Mutating an antibody Fv against a PqqD family protein

The target is a PqqD family protein from Paracoccaceae: MSYVVSPDCVACDVDGGLAILNLKTNLYFGLDEVGAEVWGLLKEPTSVPELAQSIASNFEVSQAECENDISRLLDEMAQNGLVVRA

The starting binder, its residues marked HC (heavy chain) or LC (light chain) and numbered sequentially along each, is: VH: EVQLVESGAEVKKPGASVKVSCKASGYTFLDADIHWVRQAPGQRLEWMGWISPLIDVAKYSQKFQDRVTITRDTSASTAYMELSSLRSEDTAIYYCARDEIPFNGLGPYSGGTRIDYWGQGTLVTVSS VL: QSALTQPASVSGSPGQSITISCTGTSSDIGSYDSVSWFQQHPGKAPKLMLYDVSKRPSGVSSRFSGSKSGNTASLTISGLQAEDEADYYCSSPSDDELNVFGGGTKLTVL

The predicted pose of the binder on its target:
């Protein structure tokens, strides 16, 4: 299962993270530093294991913990229209 | 106190362009969006467009998209609306209005629905 | 579509309650819970009275209340007062536009 950022969203760097605007809903969504890295990787279709591999190597966390956290983040992002299945 | 101060009244000929400024004070400029709304004499409010100063993205009404450009200057805390190819029916009061969108953490925030402070309006008169 | 439908005028006596309707479609009011209402006195900029259907900004009297059912939003003003005489506009996002205003309703207080 791969995800990609929604074409309806635009993003801007902010201190310590990312601000995302969903142009369809006109809702803003904030992401922290880890979430901003996930968003960047999802500019191309990417799976949870692939995301976790990149994030675990960059942020000094275990692979298993990273996959769980990323899955929860993607569920929230999908619920807010920020990502779609690729 | 939140204030939006617009530039002064303008008189234009058909075919010209007008650029109205909207200087914001009393809040952090990047923490709210700006709408532009016009009202011809005796007529209803008409939404023209909007800008997110933070992300620097604008959206326009389908009616105006070929003639309107909305921009901002963050160092001046100012939004601008430029309407080109003016016609007599463009004679109206042009308002800027703030859309309160607080950034105070992670998660979804509402936007585009809470237009709480308005500028004083800029009368643009288009006559031959 | 370019405007939400409002009655051209409504009237009431001091102390009465009145309701102003705002009717759209499933592509605006029907799909979005972001209806706003604005009061405009002659020569003045609009003032936000309600947002998100029924929420009042600080400083707006509790005499103003709002609701929505299907494609129709309603503004109710109870205990009508002379200063309530003004034009009232609703607005909503739509699938096509970030914001669409209604045609406006002139409220006369007799």
């Amino acid at each position: 299962m791969s995800y990609v950022v929604s074409p309806d969203c635009v993003a801007c760097d902010v201190d310590g993270g990312l601000a995302i605007l969903n142009l369809k809903t006109n809702l803003y969504f904030g992401l922290d530093e880890v979430g901003a890295e996930v968003w960047g990787l999802l500019k191309e279709p990417t799976s949870v294991p692939e995301l976790a591999q990149s994030i675990a190597s960059n942020f000094e966390v275990s692979q298993a913990e990273c996959e769980n956290d990323i899955s929860r983040l993607l569920d929230e992002m999908a619920q807010n229209g920020l990502v779609v299945r690729a | 106190e939140v204030q939006l101060v617009e530039s002064g009244a303008e008189v234009k000929k058909p075919g010209a362009s007008v650029k109205v400024s909207c200087k914001a004070s009393g809040y952090t400029f990047l923490d709210a969006d700006i709408h532009w709304v016009r009202q011809a004499p005796g007529q209803r409010l008409e939404w023209m467009g909007w800008i997110s100063p933070l992300i620097d993205v604008a959206k326009y009404s389908q009616k105006f998209q070929d003639r309107v450009t909305i921009t901002r200057d963050t160092s001046a805390s100012t939004a601008y609306m430029e309407l080109s190819s003016l016609r007599s029916e463009d004679t109206a009061i042009y308002y800027c209005a703030r859309d309160e969108i607080p950034f105070n953490g992670l998660g979804p925030y509402s936007g585009g629905t809470r237009i709480d402070y308005w500028g004083q309006g800029t009368l643009v008169t288009v006559s031959s | 579509q370019s405007a939400l439908t409002q009655p051209a005028s409504v009237s009431g006596s001091p102390g009465q309650s009145i309701t102003i309707s705002c009717t759209g479609t499933s592509s605006d009011i029907g799909s979005y819970d972001s209806v706003s209402w604005f009061q405009q006195h002659p020569g003045k900029a609009p003032k936000l009275m309600l947002y998100d259907v029924s929420k009042r900004p600080s400083g707006v009297s509790s005499r103003f209340s709002g609701s929505k059912s299907g494609n129709t939003a309603s503004l109710t003003i109870s205990g009508l007062q002379a200063e309530d005489e003004a034009d009232y506009y609703c607005s909503s996002p739509s699938d096509d536009e970030l914001n669409v205003f209604g045609g406006g309703t002139k409220l006369t207080v007799l």

Every structure and outcome here is a computed prediction, unconfirmed by experiment.

1. Problem: Give me a call on HC isoleucine 55 to phenylalanine with HC serine 110 to leucine: keep, cut, or indifferent? Solution: Keep; predicted binding improves, making this variant the baseline, our best design so far. HC Phe55 retains target Val10, Leu21 and Tyr28 and also reaches Ala11, Cys12, Ala19 and Ile20, plausibly filling a hydrophobic patch. HC Leu110 rests against target Asn26 and Leu27, which serine only grazed. Either mutation could be responsible.

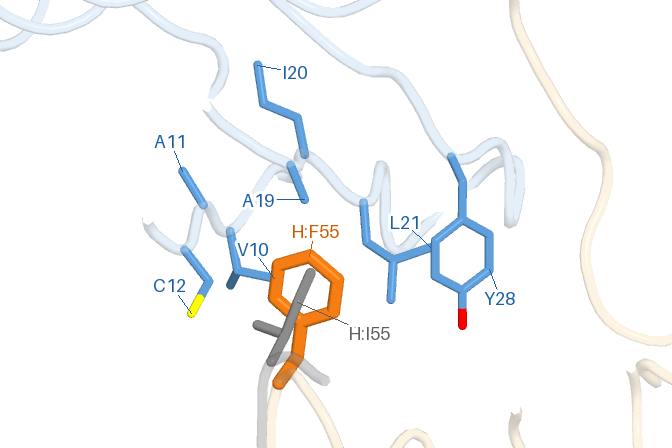
HC isoleucine 55 (gray) to phenylalanine (orange), with target residues in blue, including Val10, Leu21 and Tyr28. These views use one predicted model apiece and draw its polar contacts as dashes; the description keeps to bonds found in a majority of the models.

2. Problem: Is predicted binding worse than the baseline's after HC glycine 111 to proline? Solution: No, it is better, and proline carries forward. Glycine's hydrogen bonds to target Asn26 give way to packing against Asn26 and Tyr28, and HC Asp33 also settles against that tyrosine. Proline cannot donate a backbone hydrogen bond, but added surface and a stiffer loop may outweigh that.

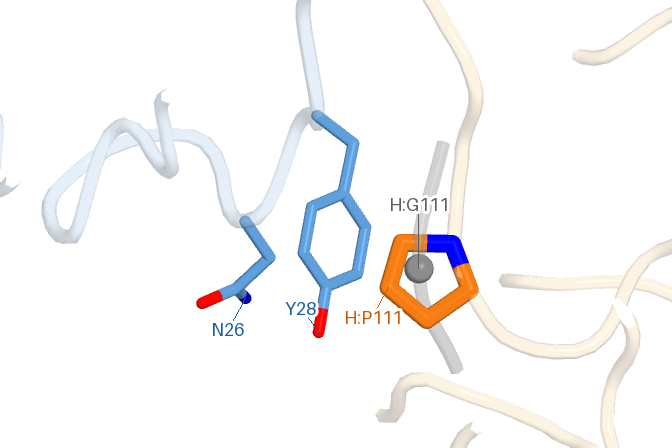
HC glycine 111 to proline, with target Asn26 and Tyr28.

3. Problem: Does HC leucine 54 to phenylalanine with HC tyrosine 109 to lysine improve or worsen predicted binding? Solution: It worsens it greatly. HC Phe54 extends from target Cys12 to Val14 and Ala19. HC Lys109 keeps the backbone hydrogen bond to target Tyr28 but loses the packing there, suggesting that the backbone alone is not enough.

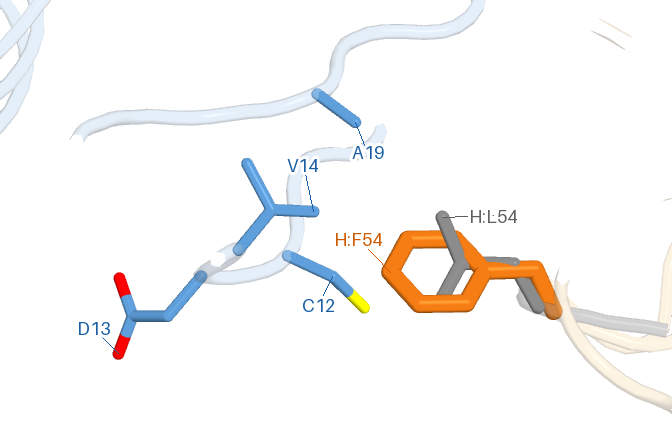
HC leucine 54 to phenylalanine, with target Cys12, Val14 and Ala19.

4. Problem: Is it deleterious to combine HC glycine 105 to tyrosine, phenylalanine 55 to glycine, leucine 106 to serine and proline 108 to leucine? Solution: Yes, predicted binding suffers severely. HC Gly55 leaves the hydrophobic patch, and HC Ser106 loses target Leu31, Glu76 and a backbone bond to Gly30. New contacts from HC Leu54 and Leu108 apparently cannot compensate.

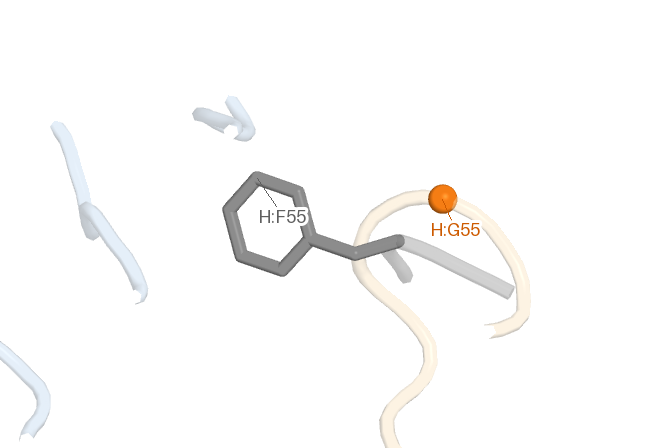
HC phenylalanine 55 to glycine, with the old binder overlaid on the new pose.

5. Problem: What happens to affinity with HC phenylalanine 55 to methionine, proline 111 to glycine and isoleucine 115 to leucine, plus LC serine 31 to glycine? Solution: Predicted affinity falls. HC positions 55 and 111 both let go of target Tyr28, although HC Gly111 regains a backbone bond to target Asn26. The other sites lie off the interface. Undoing the favorable proline probably contributes.

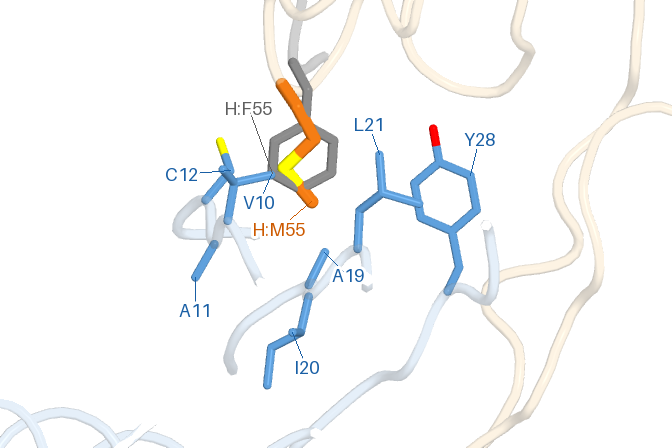
HC phenylalanine 55 to methionine, with target residues including Val10, Leu21 and Tyr28.

6. Problem: Relative to the baseline, is the variant with HC leucine 54 to tryptophan and leucine 106 to serine tighter or looser? Solution: Looser, in the prediction. HC Trp54 adds target Val14 to Cys12, but HC Ser106 again gives up target Leu31, Glu76 and the Gly30 bond. Small, polar serine seems a poor substitute for leucine's nonpolar bulk.

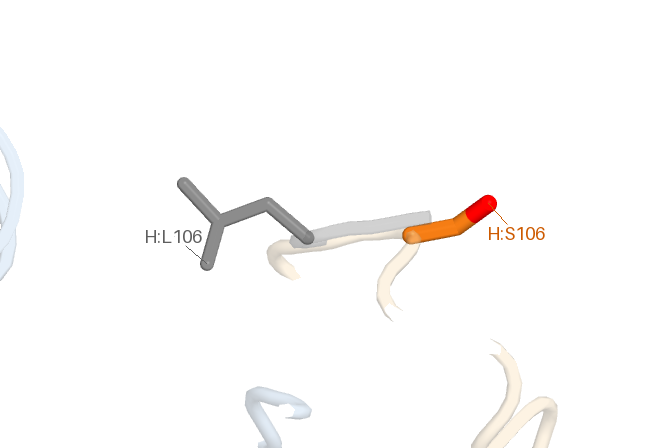
HC leucine 106 to serine, with the old binder overlaid on the new pose.

7. Problem: What is your call on HC aspartate 33 to serine: keep, cut, or indifferent? Solution: Cut; modelled binding worsens. Aspartate hydrogen-bonds to target Tyr28 and lies against it, whereas serine scarcely reaches it. This mutation stands alone, so the cost is its own. A carboxylate is a good acceptor for a tyrosine hydroxyl, which likely explains the preference.

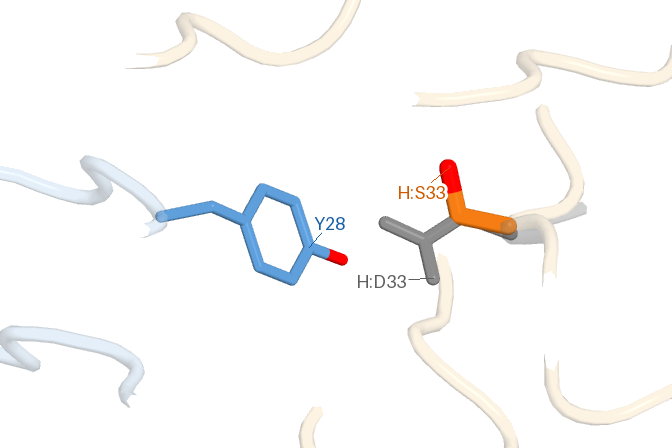
HC aspartate 33 to serine, with target Tyr28.

8. Problem: Is the binder worse than the baseline after HC phenylalanine 103 to isoleucine and LC aspartate 96 to threonine? Solution: No, it is predicted to bind better, and both mutations stay. HC Ile103 meets target Ala19, whereas the baseline's phenylalanine has no lasting contact. The smaller side chain may fit more easily, though LC Thr96, off the interface, could help indirectly.

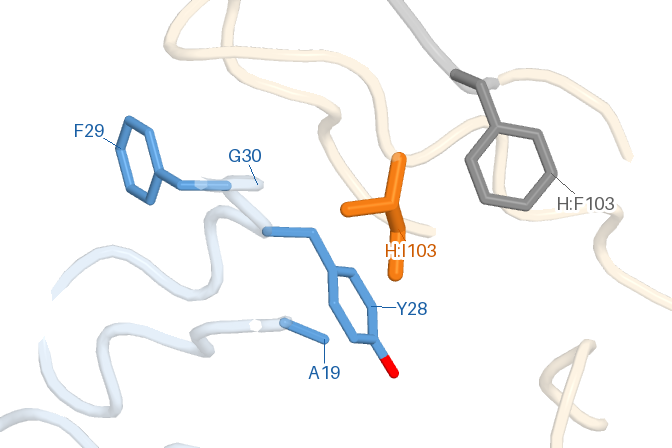
HC phenylalanine 103 to isoleucine, with target Ala19, Tyr28, Phe29 and Gly30.

9. Problem: Can you tell whether HC proline 53 to isoleucine, proline 102 to valine and threonine 113 to serine, plus LC proline 93 to alanine, improve or worsen binding? Solution: They improve predicted binding and all join the baseline. None of these positions steadily touches the target before or after, so contacts do not explain the gain.

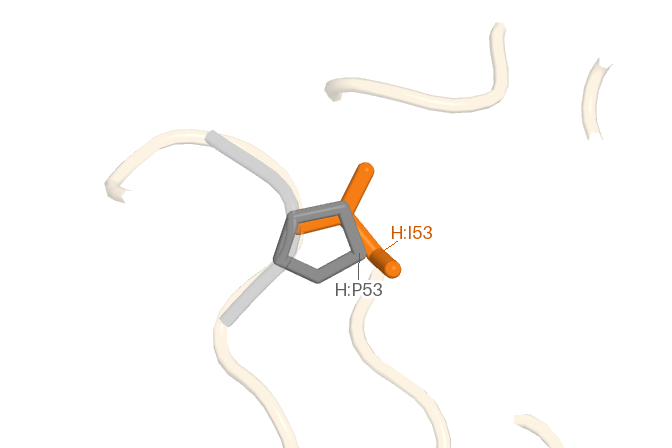
HC proline 53 to isoleucine, in close-up.

10. Problem: Are HC phenylalanine 55 to tyrosine, isoleucine 103 to proline, glycine 105 to tyrosine and tyrosine 109 to glutamate deleterious together? Solution: Yes, predicted binding is far worse. HC Pro103 and Glu109 both lose packing against target Tyr28, a likely cost. HC Tyr55 trades target Ile20 for a hydrogen bond to the Ala19 backbone, and HC Tyr105 trades the target Gly30 bond for Leu31 and Asp32. No single cause is isolated.

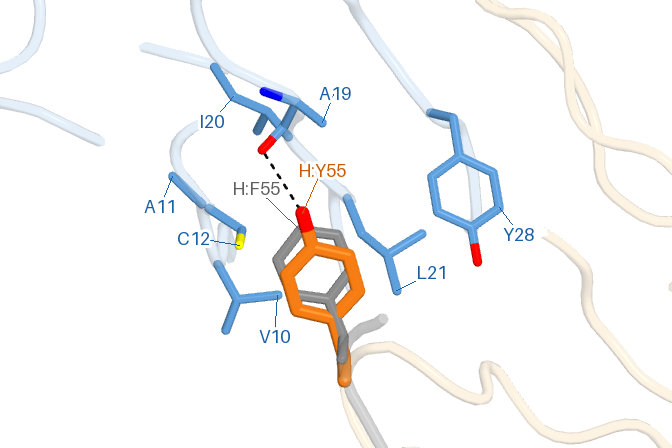
HC phenylalanine 55 to tyrosine, with target residues including Ala19, Ile20 and Tyr28.

11. Problem: What happens to affinity when HC glycine 105 to phenylalanine is introduced? Solution: Computed affinity holds about steady, and the baseline keeps glycine. The ring lies against target Leu31 and Asp32, while the backbone bond to target Gly30 passes to HC Asn104. HC Leu106 loses target Phe29, so gains and losses may cancel.

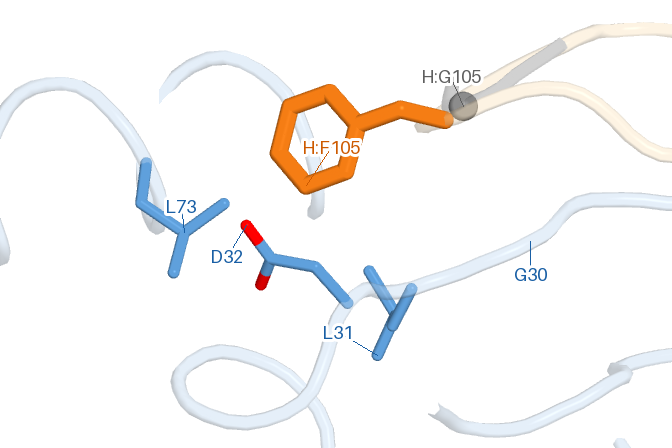
HC glycine 105 to phenylalanine, with target Gly30, Leu31, Asp32 and Leu73.

12. Problem: Is the variant with HC serine 52 to methionine and tyrosine 109 to glutamate tighter or looser than the baseline? Solution: It is predicted to be much looser. HC Met52 replaces a hydrogen bond to target Tyr28 with packing against Leu21 and Tyr28. HC Glu109 loses both its backbone bond and its packing with that tyrosine. Either disturbance could be costly.

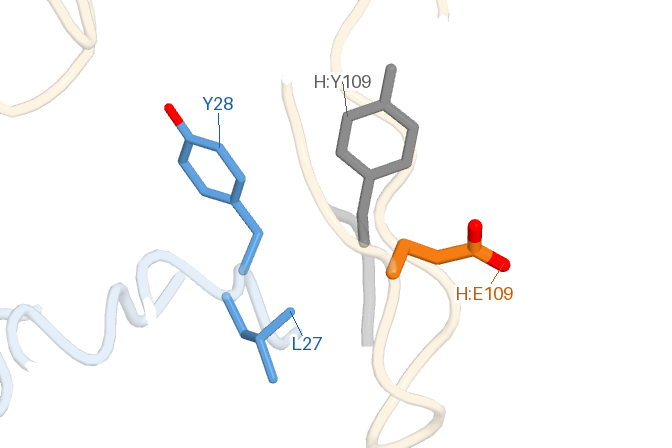
HC tyrosine 109 to glutamate, with target Leu27 and Tyr28.

13. Problem: Keep, cut, or indifferent: HC phenylalanine 55 to methionine with HC leucine 110 to methionine? Solution: Indifferent; predicted binding is roughly flat, and the baseline stands. HC Met55 covers the same patch plus target Ala19, this time retaining Tyr28, and HC Met110 keeps target Leu27. Long, flexible and nonpolar, methionine appears able to do both jobs.

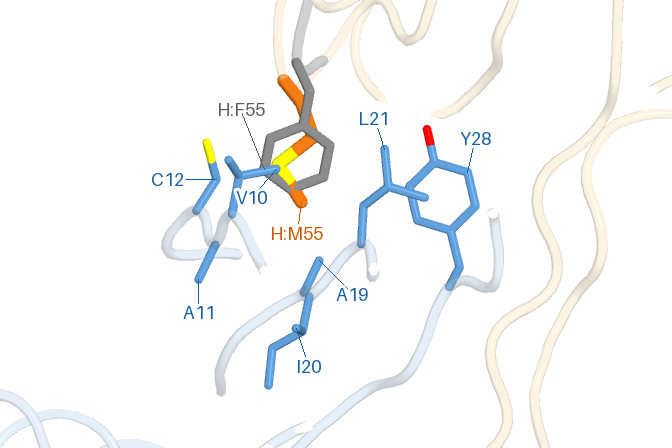
HC phenylalanine 55 to methionine, with target residues including Ala19, Leu21 and Tyr28.

14. Problem: Is binding worse after HC leucine 54 to isoleucine and isoleucine 101 to lysine? Solution: No, it is predicted to be about the same, and neither mutation is adopted. HC Ile54 still meets target Cys12, and HC Lys101 still meets target Tyr28. Lysine's hydrocarbon stem may supply the surface that isoleucine did.

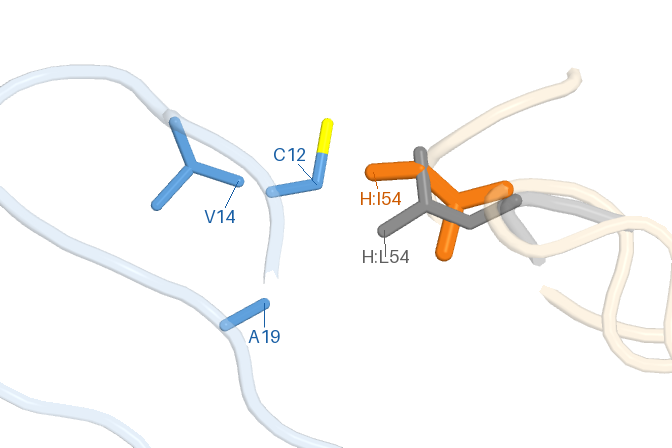
HC leucine 54 to isoleucine, with target Cys12, Val14 and Ala19.

15. Problem: Do HC lysine 59 to serine, tyrosine 109 to arginine and proline 111 to asparagine, plus LC leucine 98 to isoleucine, improve or worsen binding? Solution: They worsen predicted binding sharply. HC Ser59 loses hydrogen bonds to target Leu23 and Asn26, probably being too short. HC Arg109 still touches target Tyr28 but loses the backbone bond. LC Ile98 keeps target Asn26, and a new bond there from HC Asn111 apparently falls short.

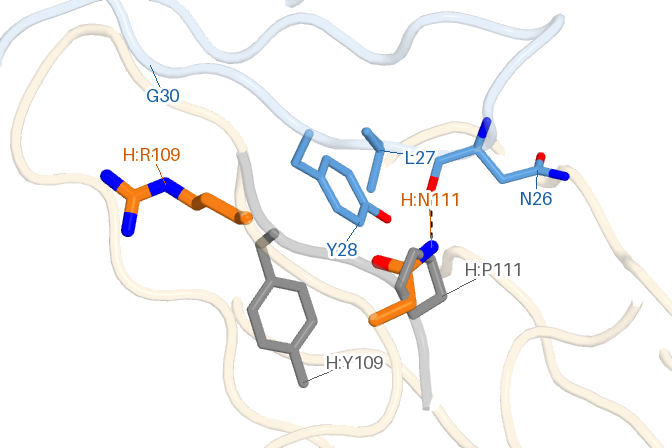
HC tyrosine 109 to arginine and proline 111 to asparagine, with target Asn26, Leu27, Tyr28 and Gly30.

16. Problem: Is HC aspartate 33 to serine with HC glycine 105 to alanine deleterious? Solution: Yes, the predicted loss is large. HC Ser33 leaves target Tyr28, and HC Tyr109 stops packing there. HC Ala105 loses the backbone bond to target Gly30 without the replacement seen in variant 11, which may compound the damage.

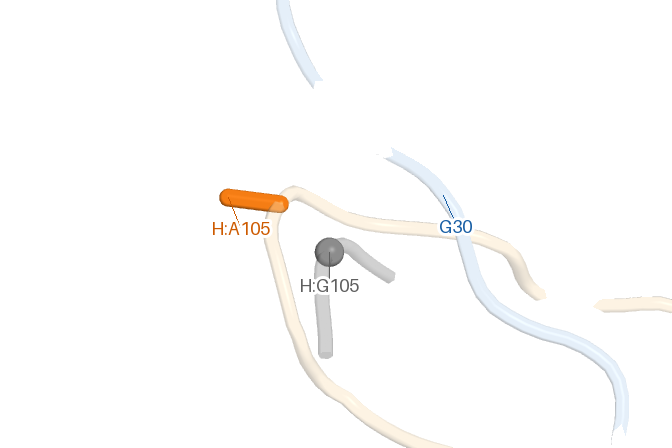
HC glycine 105 to alanine, with target Gly30.

17. Problem: How does affinity respond to HC leucine 54 to lysine, phenylalanine 55 to isoleucine and tyrosine 109 to arginine, plus LC leucine 98 to tyrosine? Solution: Expected affinity falls steeply. HC Ile55 no longer reaches target Ala11 or Cys12, and HC Arg109 holds target Tyr28 only through the backbone. These losses seem to outweigh HC Lys54 reaching target Val14 and LC Tyr98 hydrogen-bonding to target Asn26.

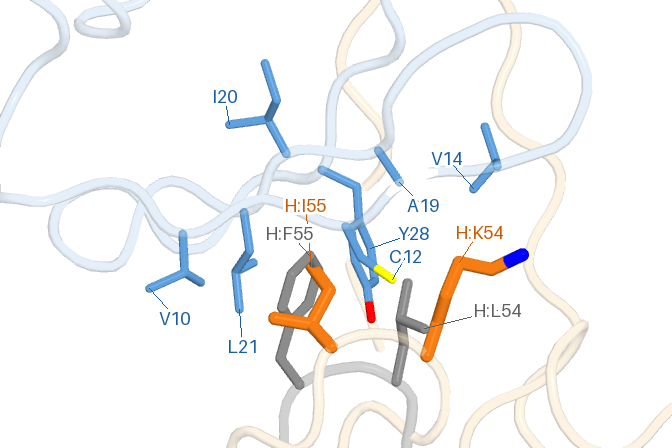
HC phenylalanine 55 to isoleucine and leucine 54 to lysine, with target residues including Cys12, Val14 and Tyr28.

18. Problem: Does HC phenylalanine 55 to serine give a tighter or a looser binder than the baseline? Solution: Looser, as modelled. Serine keeps only target Val10, abandoning Ala11, Cys12, Ile20, Leu21 and Tyr28. As a lone mutation, it gives the clearest sign that this patch favors a large nonpolar side chain.

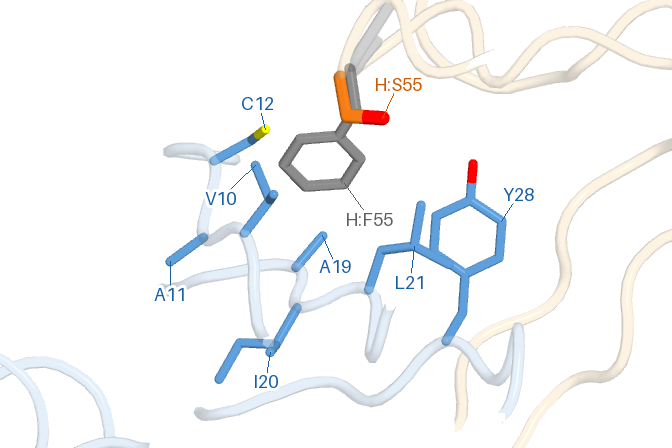
HC phenylalanine 55 to serine, with target residues including Val10, Leu21 and Tyr28.

The best design is variant 9, which also carries the mutations of variants 1, 2 and 8. It has a confidently modelled interface and is predicted to bind far better than the start: VH: EVQLVESGAEVKKPGASVKVSCKASGYTFLDADIHWVRQAPGQRLEWMGWISILFDVAKYSQKFQDRVTITRDTSASTAYMELSSLRSEDTAIYYCARDEIVINGLGPYLPGSRIDYWGQGTLVTVSS VL: QSALTQPASVSGSPGQSITISCTGTSSDIGSYDSVSWFQQHPGKAPKLMLYDVSKRPSGVSSRFSGSKSGNTASLTISGLQAEDEADYYCSSASDTELNVFGGGTKLTVL

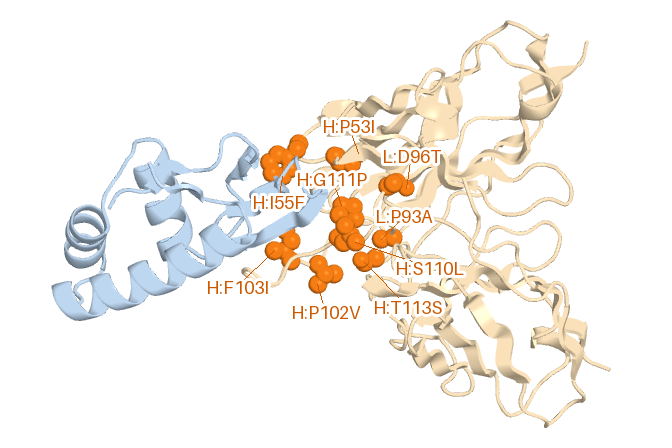
The final complex, with the target pale blue, the binder pale orange and side chains changed from the start as orange spheres.

So what does this target want? The predictions favor surrounding target Tyr28, with hydrogen bonds from HC Asp33 and Ser52, a backbone bond and aromatic packing from HC Tyr109, and nonpolar surface from HC Ile101, Ile103 and Pro111. They also favor a large hydrophobic residue at HC 55, phenylalanine or possibly methionine, over the patch around target Val10 and Leu21. Supporting these are the nonpolar HC Leu106 against target Phe29 and Leu31, and the long donor HC Lys59 reaching target Leu23 and Asn26.

HC 54, 101 and 110 appear to tolerate some substitutions that preserve packing, and HC 105 accepts phenylalanine. The predictions argue against serine at HC 33 or 55 and glycine at HC 111. They also disfavor serine at HC 106 and charged residues at HC 109, although those appear only alongside other mutations.